The target is a YhbY family RNA-binding protein from Candidatus Kinetoplastibacterium.

Target sequence: MYNTESKNQKHDKLKINSHKLKPIVTISYKGFTLPVHKEIDVALNAHELIKIKINIKEKTEKNEIVDKICNDLNCTLIKSIGRVIVIYRENI

Starting nanobody, numbered sequentially along the chain: EVQLVESGGGLVQTGDSLRLSCAASGSISIVYQMAWFRQAPGKQRELVARVSIYMQEEYADFAKVRFTISRDTAKQTVYLQMSSLRPEDTAVYYCAVKEGTTKYWGQGTQVTVSS

Computed backbone of the complex, before any changes:
């Protein structure tokens, strides 16, 4: 039976599924560079739901990078705890 | 609204090559992914290949050796080069694009590979 989920239900399921993920991309002090764009794009294409470590201590700078990731790569922020975020992008 | 125009399908012999094209047109912003899917009679639609805006390619296992996806961003066109075609490649091939969160599908083009 085909099951249609609400946006909140899907978001909650993604949060639950993210608990077991290990970070597969790390953003260094150099920030969100073109090589990092490509690396995250590859990871999103392969896995759709990924965990990223952001090694930037300043909170405002981290938040700006997260916003830019989501805008540039057309992905959704699922969870943010400390220096780790979880992002999602559904493939075709 | 995005419109997709597919071409390049047809009837070929085992071992032949075909090149499929799909041009996206209309009011187009950023196209994050372009892809080819196929559906053989009695089977579910399956991914053949997709390519991202950063030119990262992903292939289904059956396609990795024999098929090549590419895109021309200036023309908003995606291609599928198919080589060493086999009867099991017989299917309707669909172009798909993702603009933002919206997915658009073409009407499909028939590829038939005879023995």
């Amino acid at each position: 039976m085909y099951n249609t989920e609400s946006k909140n239900q899907k978001h909650d399921k993604l949060k639950i599924n993210s608990h077991k993920l290990k970070p597969i991309v790390t953003i260094s002090y150099k920030g969100f560079t073109l090589p990092v764009h490509k690396e995250i794009d590859v990871a999103l294409n392969a896995h759709e739901l990924i965990k990223i470590k952001i090694n930037i201590k300043e909170k405002t700078e981290k938040n700006e990078i997260v916003d830019k990731i989501c805008n540039d790569l057309n992905c959704t922020l699922i969870k943010s705890i400390g220096r780790v975020i979880v992002i999602y992008r559904e493939n075709i | 609204e995005v419109q997709l125009v597919e071409s390049g399908g047809g009837l070929v012999q085992t071992g032949d090559s075909l090149r499929l094209s799909c041009a996206a047109s209309g009011s187009i912003s950023i196209v994050y992914q372009m892809a080819w899917f196929r559906q053989a009679p009695g089977k579910q639609r399956e991914l053949v290949a997709r390519v991202s805006i950063y030119m990262q390619e992903e292939y289904a296992d059956f396609a990795k050796v024999r098929f090549t996806i590419s895109r021309d961003t200036a023309k908003q066109t995606v291609y599928l080069q198919m080589s060493s075609l086999r009867p099991e490649d017989t299917a309707v091939y669909y172009c798909a694009v993702k603009e933002g969160t919206t997915k658009y599908w073409g009407q499909g083009t028939q590829v038939t590979v005879s023995s």

All structures and binding effects described here are predictions from a model, and none is an experimental measurement.

The first trial makes the replacement Q56T in the nanobody's CDR2, and predicted affinity increases greatly. The starting design has no reliable docked position, whereas the variant settles with Thr56 hydrogen bonded to the target's Asp41 and resting against Val42 and Asn45. Threonine probably suits this helix because it offers both a hydroxyl and a methyl group on a short side chain. Q56T is carried forward.

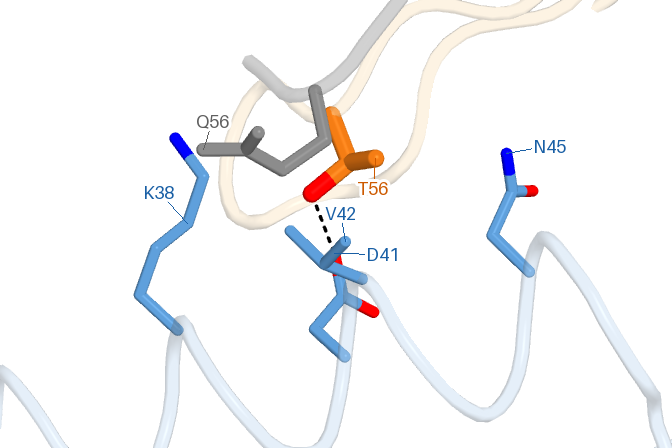
Q56T near target Lys38, Asp41, Val42 and Asn45, with the old side chain gray, the new one orange and target residues blue. Here and below, any dashes link polar atoms that lie close in one sampled model; a bond that most other predictions lack is treated as absent in the text.

With V97Y in CDR3, the modelled interaction gets weaker than in the best design so far. Valine and tyrosine both only graze the target's Ile92, so the ring adds no useful contact. The binder's Tyr32 also loses a hydrogen bond to the target's Asn71 backbone, though that need not be the cause.

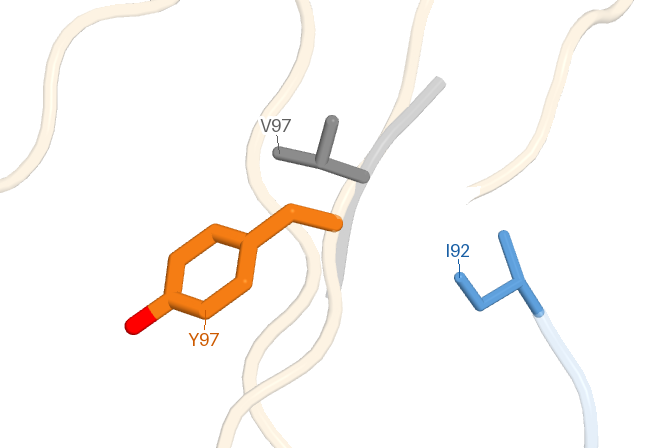
V97Y beside target Ile92.

A35L, in CDR1, is expected to reduce affinity sharply. Ala35 sits against the target's Ile92, and with leucine the complex can no longer be placed with confidence. Both side chains are hydrophobic, so the likely problem is lack of room.

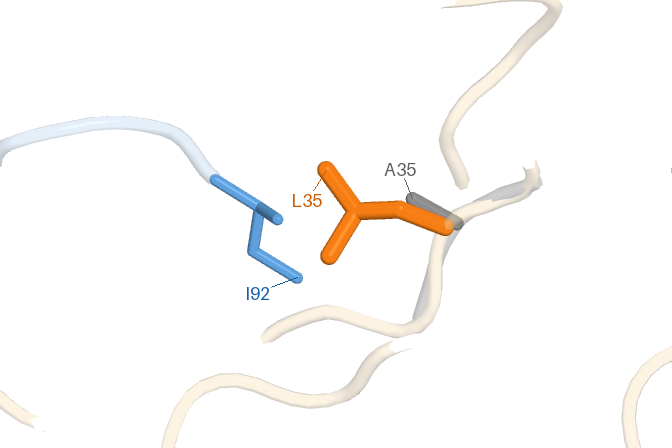
A35L laid onto the earlier design's pose, with target Ile92.

The next trial pairs R50T in CDR2 with K98F in CDR3, and the predicted effect is strongly negative. Arg50 lies against the target's Asn91, while Lys98 hydrogen bonds to the Glu90 backbone and leans on Ile92. Without these two long, positive side chains no dependable binding mode emerges, but their separate contributions cannot be told apart.

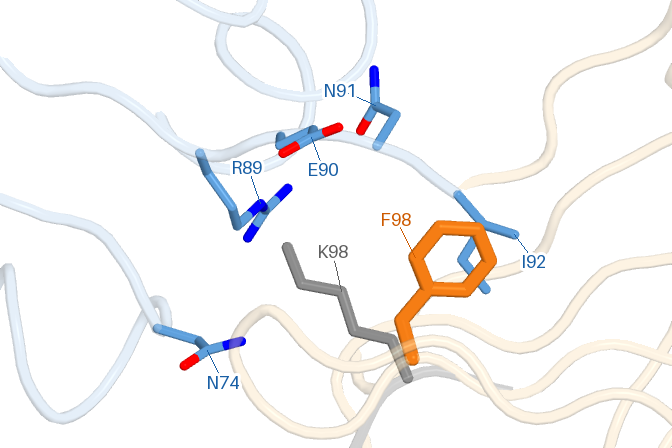
K98F laid onto the earlier design's pose, with target Asn74, Arg89, Glu90, Asn91 and Ile92.

The CDR1 variant Y32E is expected to be a much weaker binder. Tyr32 rests on the target's Asn74 and hydrogen bonds to the Asn71 backbone, while the glutamate variant has no clear placement. Trading a broad ring for a negative charge near the target's Asp72 probably costs packing and may add repulsion.

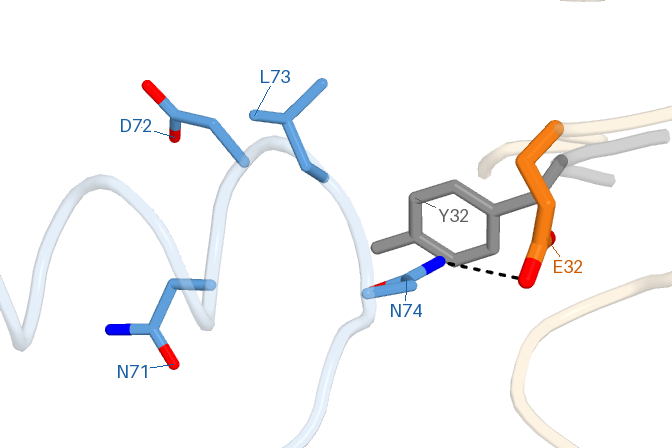
Y32E near target Asn71, Asp72, Leu73 and Asn74.

Predicted affinity falls steeply with Y54S in CDR2. Tyr54 lies across the target's His37, Asp41 and Leu73, hydrogen bonds to the Asp72 backbone, and uses its own backbone to bond with Lys38. Serine leaves the docking uncertain, presumably because it keeps a hydroxyl but lacks the reach and surface to bridge these helical residues.

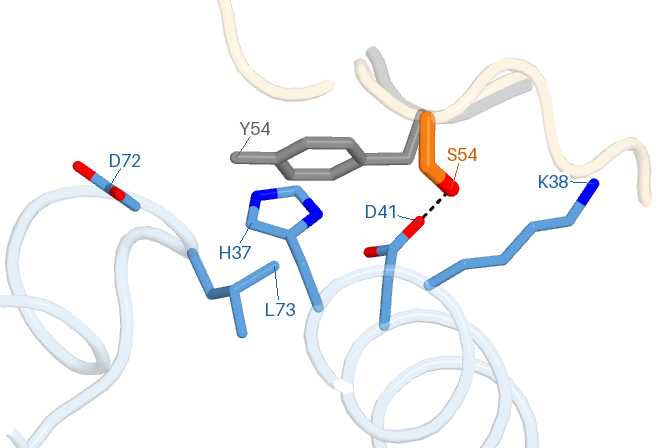
Y54S among target His37, Lys38, Asp41, Asp72 and Leu73.

Returning to position 56, T56R makes the modelled interaction far weaker. Threonine's close fit to the target's Asp41, Val42 and Asn45 gives way to an unresolved complex. Arginine could in principle pair with aspartate, but like the original glutamine it may be too long for this site.

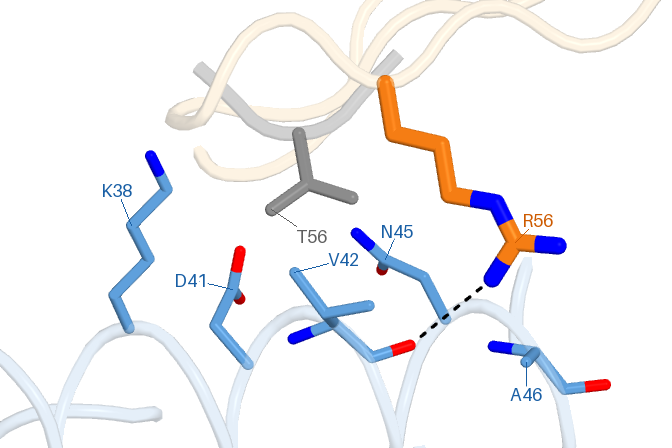
T56R near target Lys38, Asp41, Val42, Asn45 and Ala46.

For K103L in CDR3, the predicted effect is negative. Lys103 forms a salt bridge with the target's Glu90; leucine contacts Ile92 instead, and the binder's Tyr32 gains packing against target Leu73. The added nonpolar contact apparently does not repay the lost charge pair.

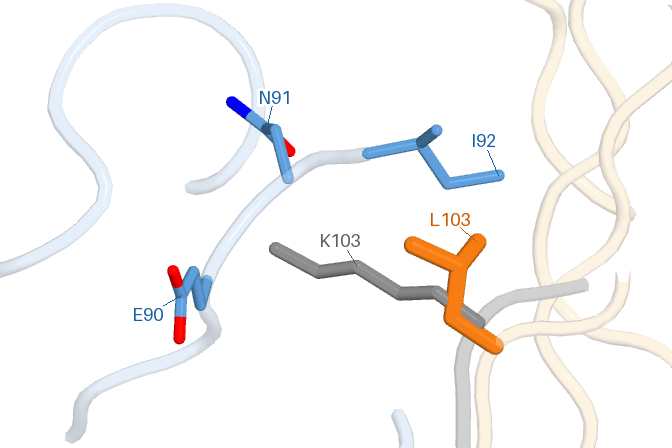
K103L beside target Glu90, Asn91 and Ile92.

S52R, in CDR2, is expected to reduce affinity greatly. Ser52 hydrogen bonds to the target's Asp41, and the arginine variant finds no convincing orientation. As at position 56, a short hydrogen-bond donor seems to serve this aspartate better than a bulky positive one.

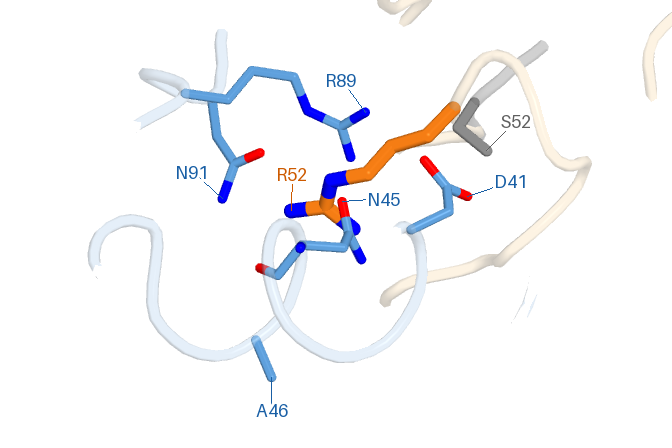
S52R laid onto the earlier design's pose, with target Asp41, Asn45, Ala46, Arg89 and Asn91.

Combining Q33I in CDR1 with M55L in CDR2 brings a large decrease in predicted affinity and leaves the binding mode undefined. Gln33 hydrogen bonds to the target's Asn45, Asn91 and Ile92 backbone and packs against Ile92, while Met55 only brushes Lys38. Isoleucine cannot form side-chain hydrogen bonds, making Q33I the likelier cause, although this trial does not isolate it.

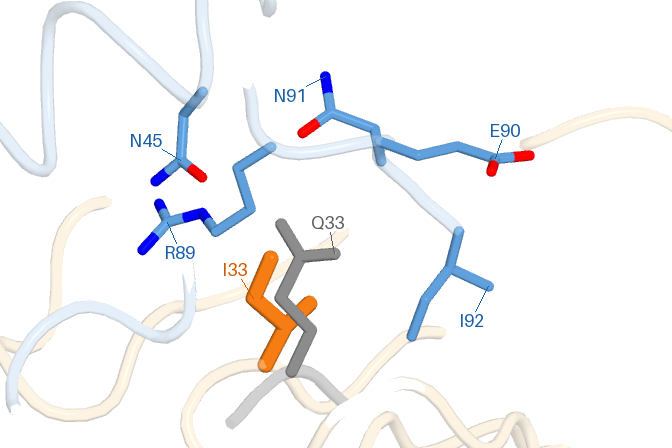
Q33I near target Asn45, Arg89, Glu90, Asn91 and Ile92.

Q33N alone also makes the modelled interaction much weaker, with no trustworthy placement. Asparagine keeps glutamine's amide but is one carbon shorter, which suggests that the group must reach a particular distance to engage the target around Asn91 and Ile92.

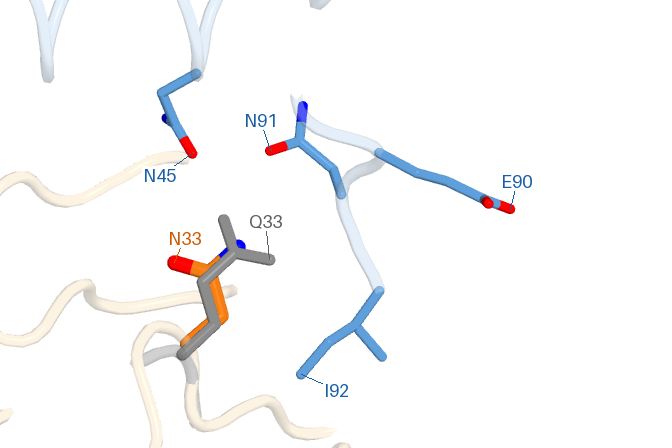
Q33N laid onto the earlier design's pose, with target Asn45, Glu90, Asn91 and Ile92.

A variant carrying A96V/G100T in CDR3 is expected to be a far weaker binder, and its docking is uncertain. Ala96 lightly touches the target's Ile92, and the backbone of Gly100 hydrogen bonds to target Asn74. Valine might crowd its surroundings, or threonine might restrict a loop shape that glycine allows; either could be responsible.

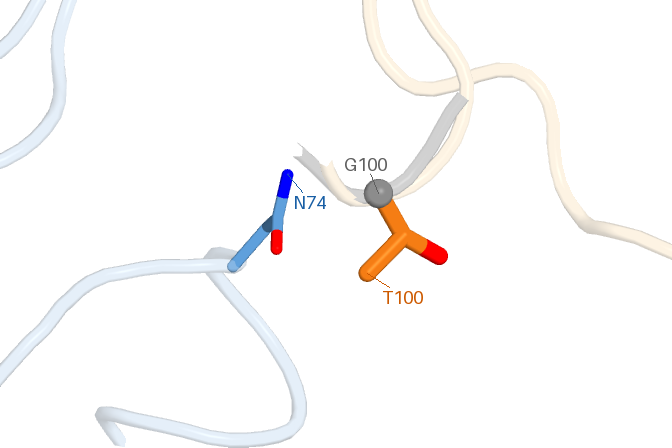
G100T beside target Asn74.

The predicted effect of Q33R is strongly negative. Glutamine's contacts with the target's Asn45, Asn91 and Ile92 again give way to no settled arrangement. Arginine is longer, charged and unable to accept hydrogen bonds with its side chain, so the position appears to need both glutamine's length and its neutral amide.

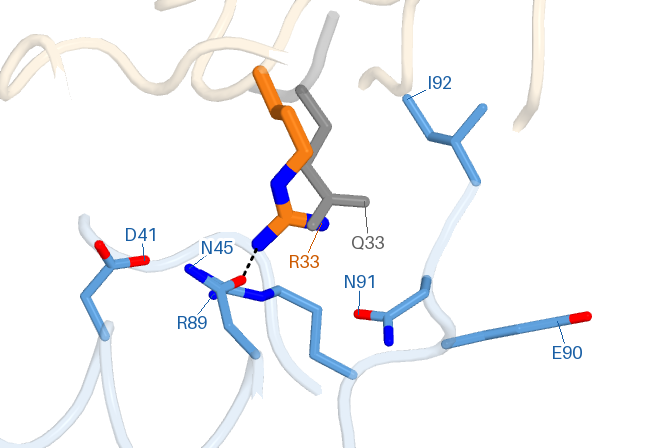
Q33R near target Asp41, Asn45, Arg89, Glu90, Asn91 and Ile92.

With V97L, predicted affinity is essentially unchanged. Leucine skims the target's Ile92 just as valine does, although the binder's neighboring Ala96 now packs against it. This peripheral position seems to tolerate a modest aliphatic change without benefiting. The best design so far still carries only Q56T.

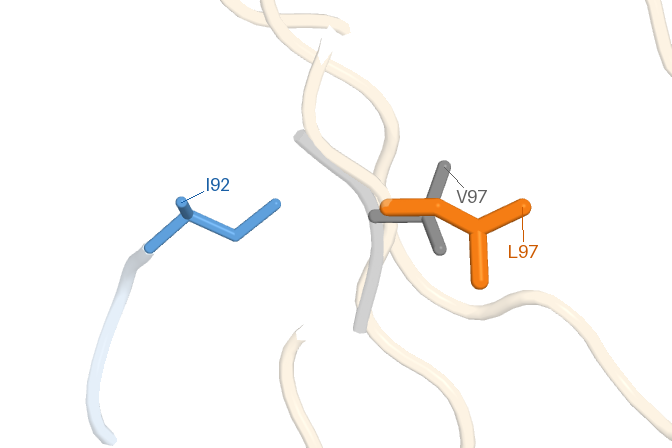
V97L beside target Ile92.

The CDR2 pair S52T/E57T is expected to enhance affinity. Thr52 keeps serine's hydrogen bond to the target's Asp41 and adds packing against it, while Thr57 grazes target Asn45 where glutamate had no steady contact. The binder's Gln33 exchanges its hydrogen bonds to target Asn45 and Asn91 for one to the Glu90 backbone, and the binder's Arg50 gains contact with target Ile92. A snugger fit or the removal of a negative charge could explain the gain, so neither replacement takes sole credit. Both are kept.

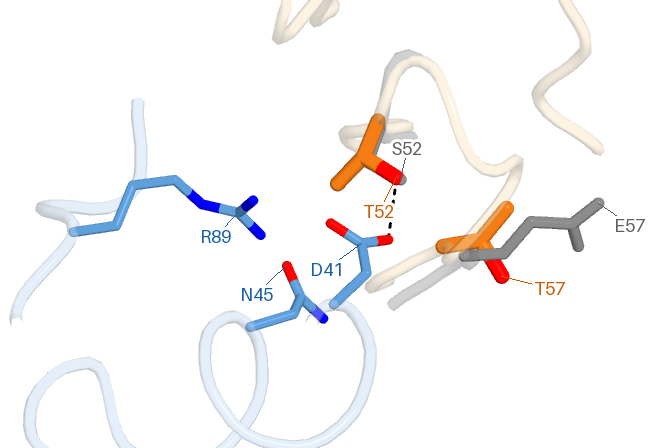
S52T/E57T near target Asp41, Asn45 and Arg89.

Against this new best design so far, R50G makes the modelled interaction much weaker. Arg50 now hydrogen bonds to the target's Asn45 and lies along Asn91 and Ile92, linking a helix to a loop. Glycine has no side chain to span that gap, which plausibly explains why the variant cannot be docked reliably.

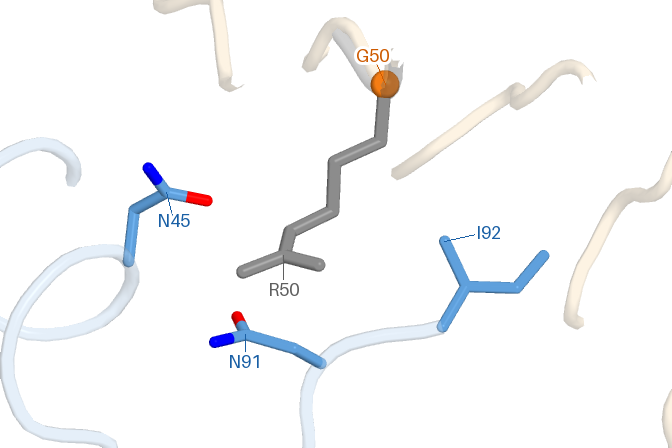
R50G laid onto the earlier design's pose, with target Asn45, Asn91 and Ile92.

Predicted affinity decreases sharply with T56L, and the orientation becomes unclear. Leucine might suit the target's Val42, but it is bulkier than threonine and cannot keep the hydrogen bond to Asp41. Taken with glutamine and arginine, this points to a need for a compact, polar side chain.

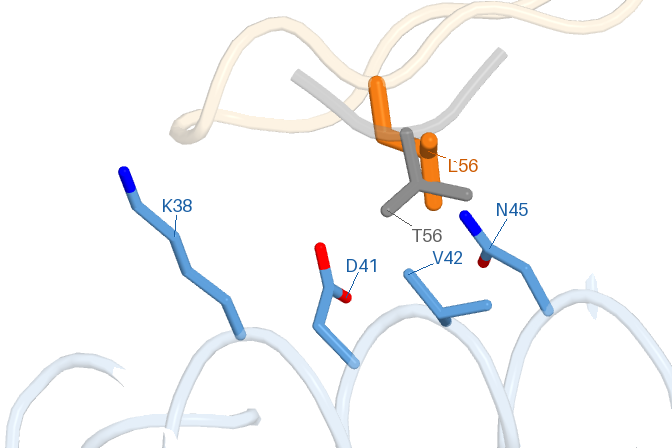
T56L near target Lys38, Asp41, Val42 and Asn45.

Y32F has a positive predicted effect. Removing the hydroxyl gives up the hydrogen bond to the target's Asn71 backbone, but the ring now packs against Leu73 and Arg89 as well as Asn74. Together with the glutamate result, this suggests that the aromatic surface matters more here than a polar group. Y32F is kept.

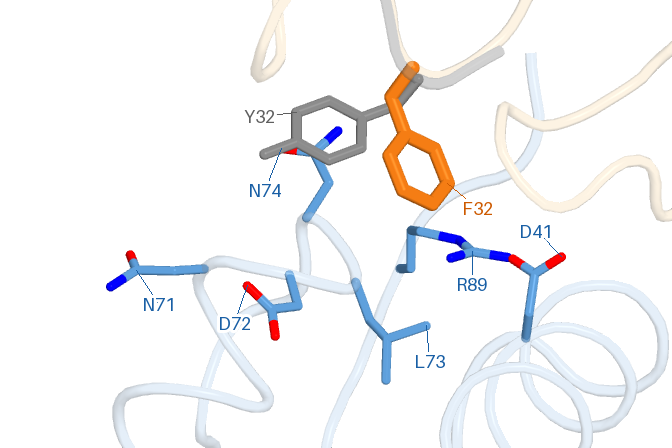
Y32F among target Asp41, Asn71, Asp72, Leu73, Asn74 and Arg89.

The best design overall carries Y32F/S52T/Q56T/E57T. It is expected to be a much stronger binder than the starting nanobody, although confidence in its modelled interface is only moderate.

Final sequence: EVQLVESGGGLVQTGDSLRLSCAASGSISIVFQMAWFRQAPGKQRELVARVTIYMTTEYADFAKVRFTISRDTAKQTVYLQMSSLRPEDTAVYYCAVKEGTTKYWGQGTQVTVSS

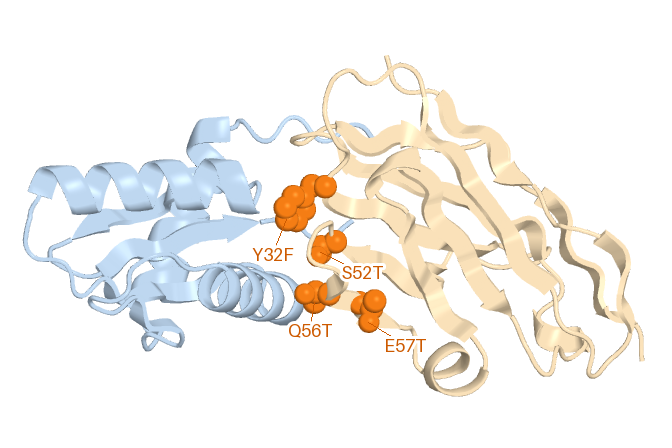
The final complex, with the target pale blue, the binder pale orange and the side chains that differ from the start as orange spheres.

For this target, the predictions favor short hydroxyl-bearing side chains at binder positions 52 and 56, with threonine at both hydrogen bonding to the target's Asp41. They also favor aromatic rings on the binder: Tyr54 across target His37, Asp41 and Leu73, and Phe32 against target Leu73, Asn74 and Arg89.

The target's loop from Glu90 to Ile92 is best met by the binder's Gln33, which bonds to its backbone, and by the long, positive Arg50, Lys98 and Lys103, with the lysines able to pair with target Glu90. The binder's small Ala35 and Ala96 and its framework Phe37 gather around target Ile92.

The predictions argue against arginine at 52, long or bulky residues at 56, a larger side chain at 35, tyrosine at 97, glutamate at 32, and replacing Gln33, Arg50, Tyr54 or Lys103. Matching side-chain length to the available space appears to count for more than simply adding charge or hydrophobic bulk.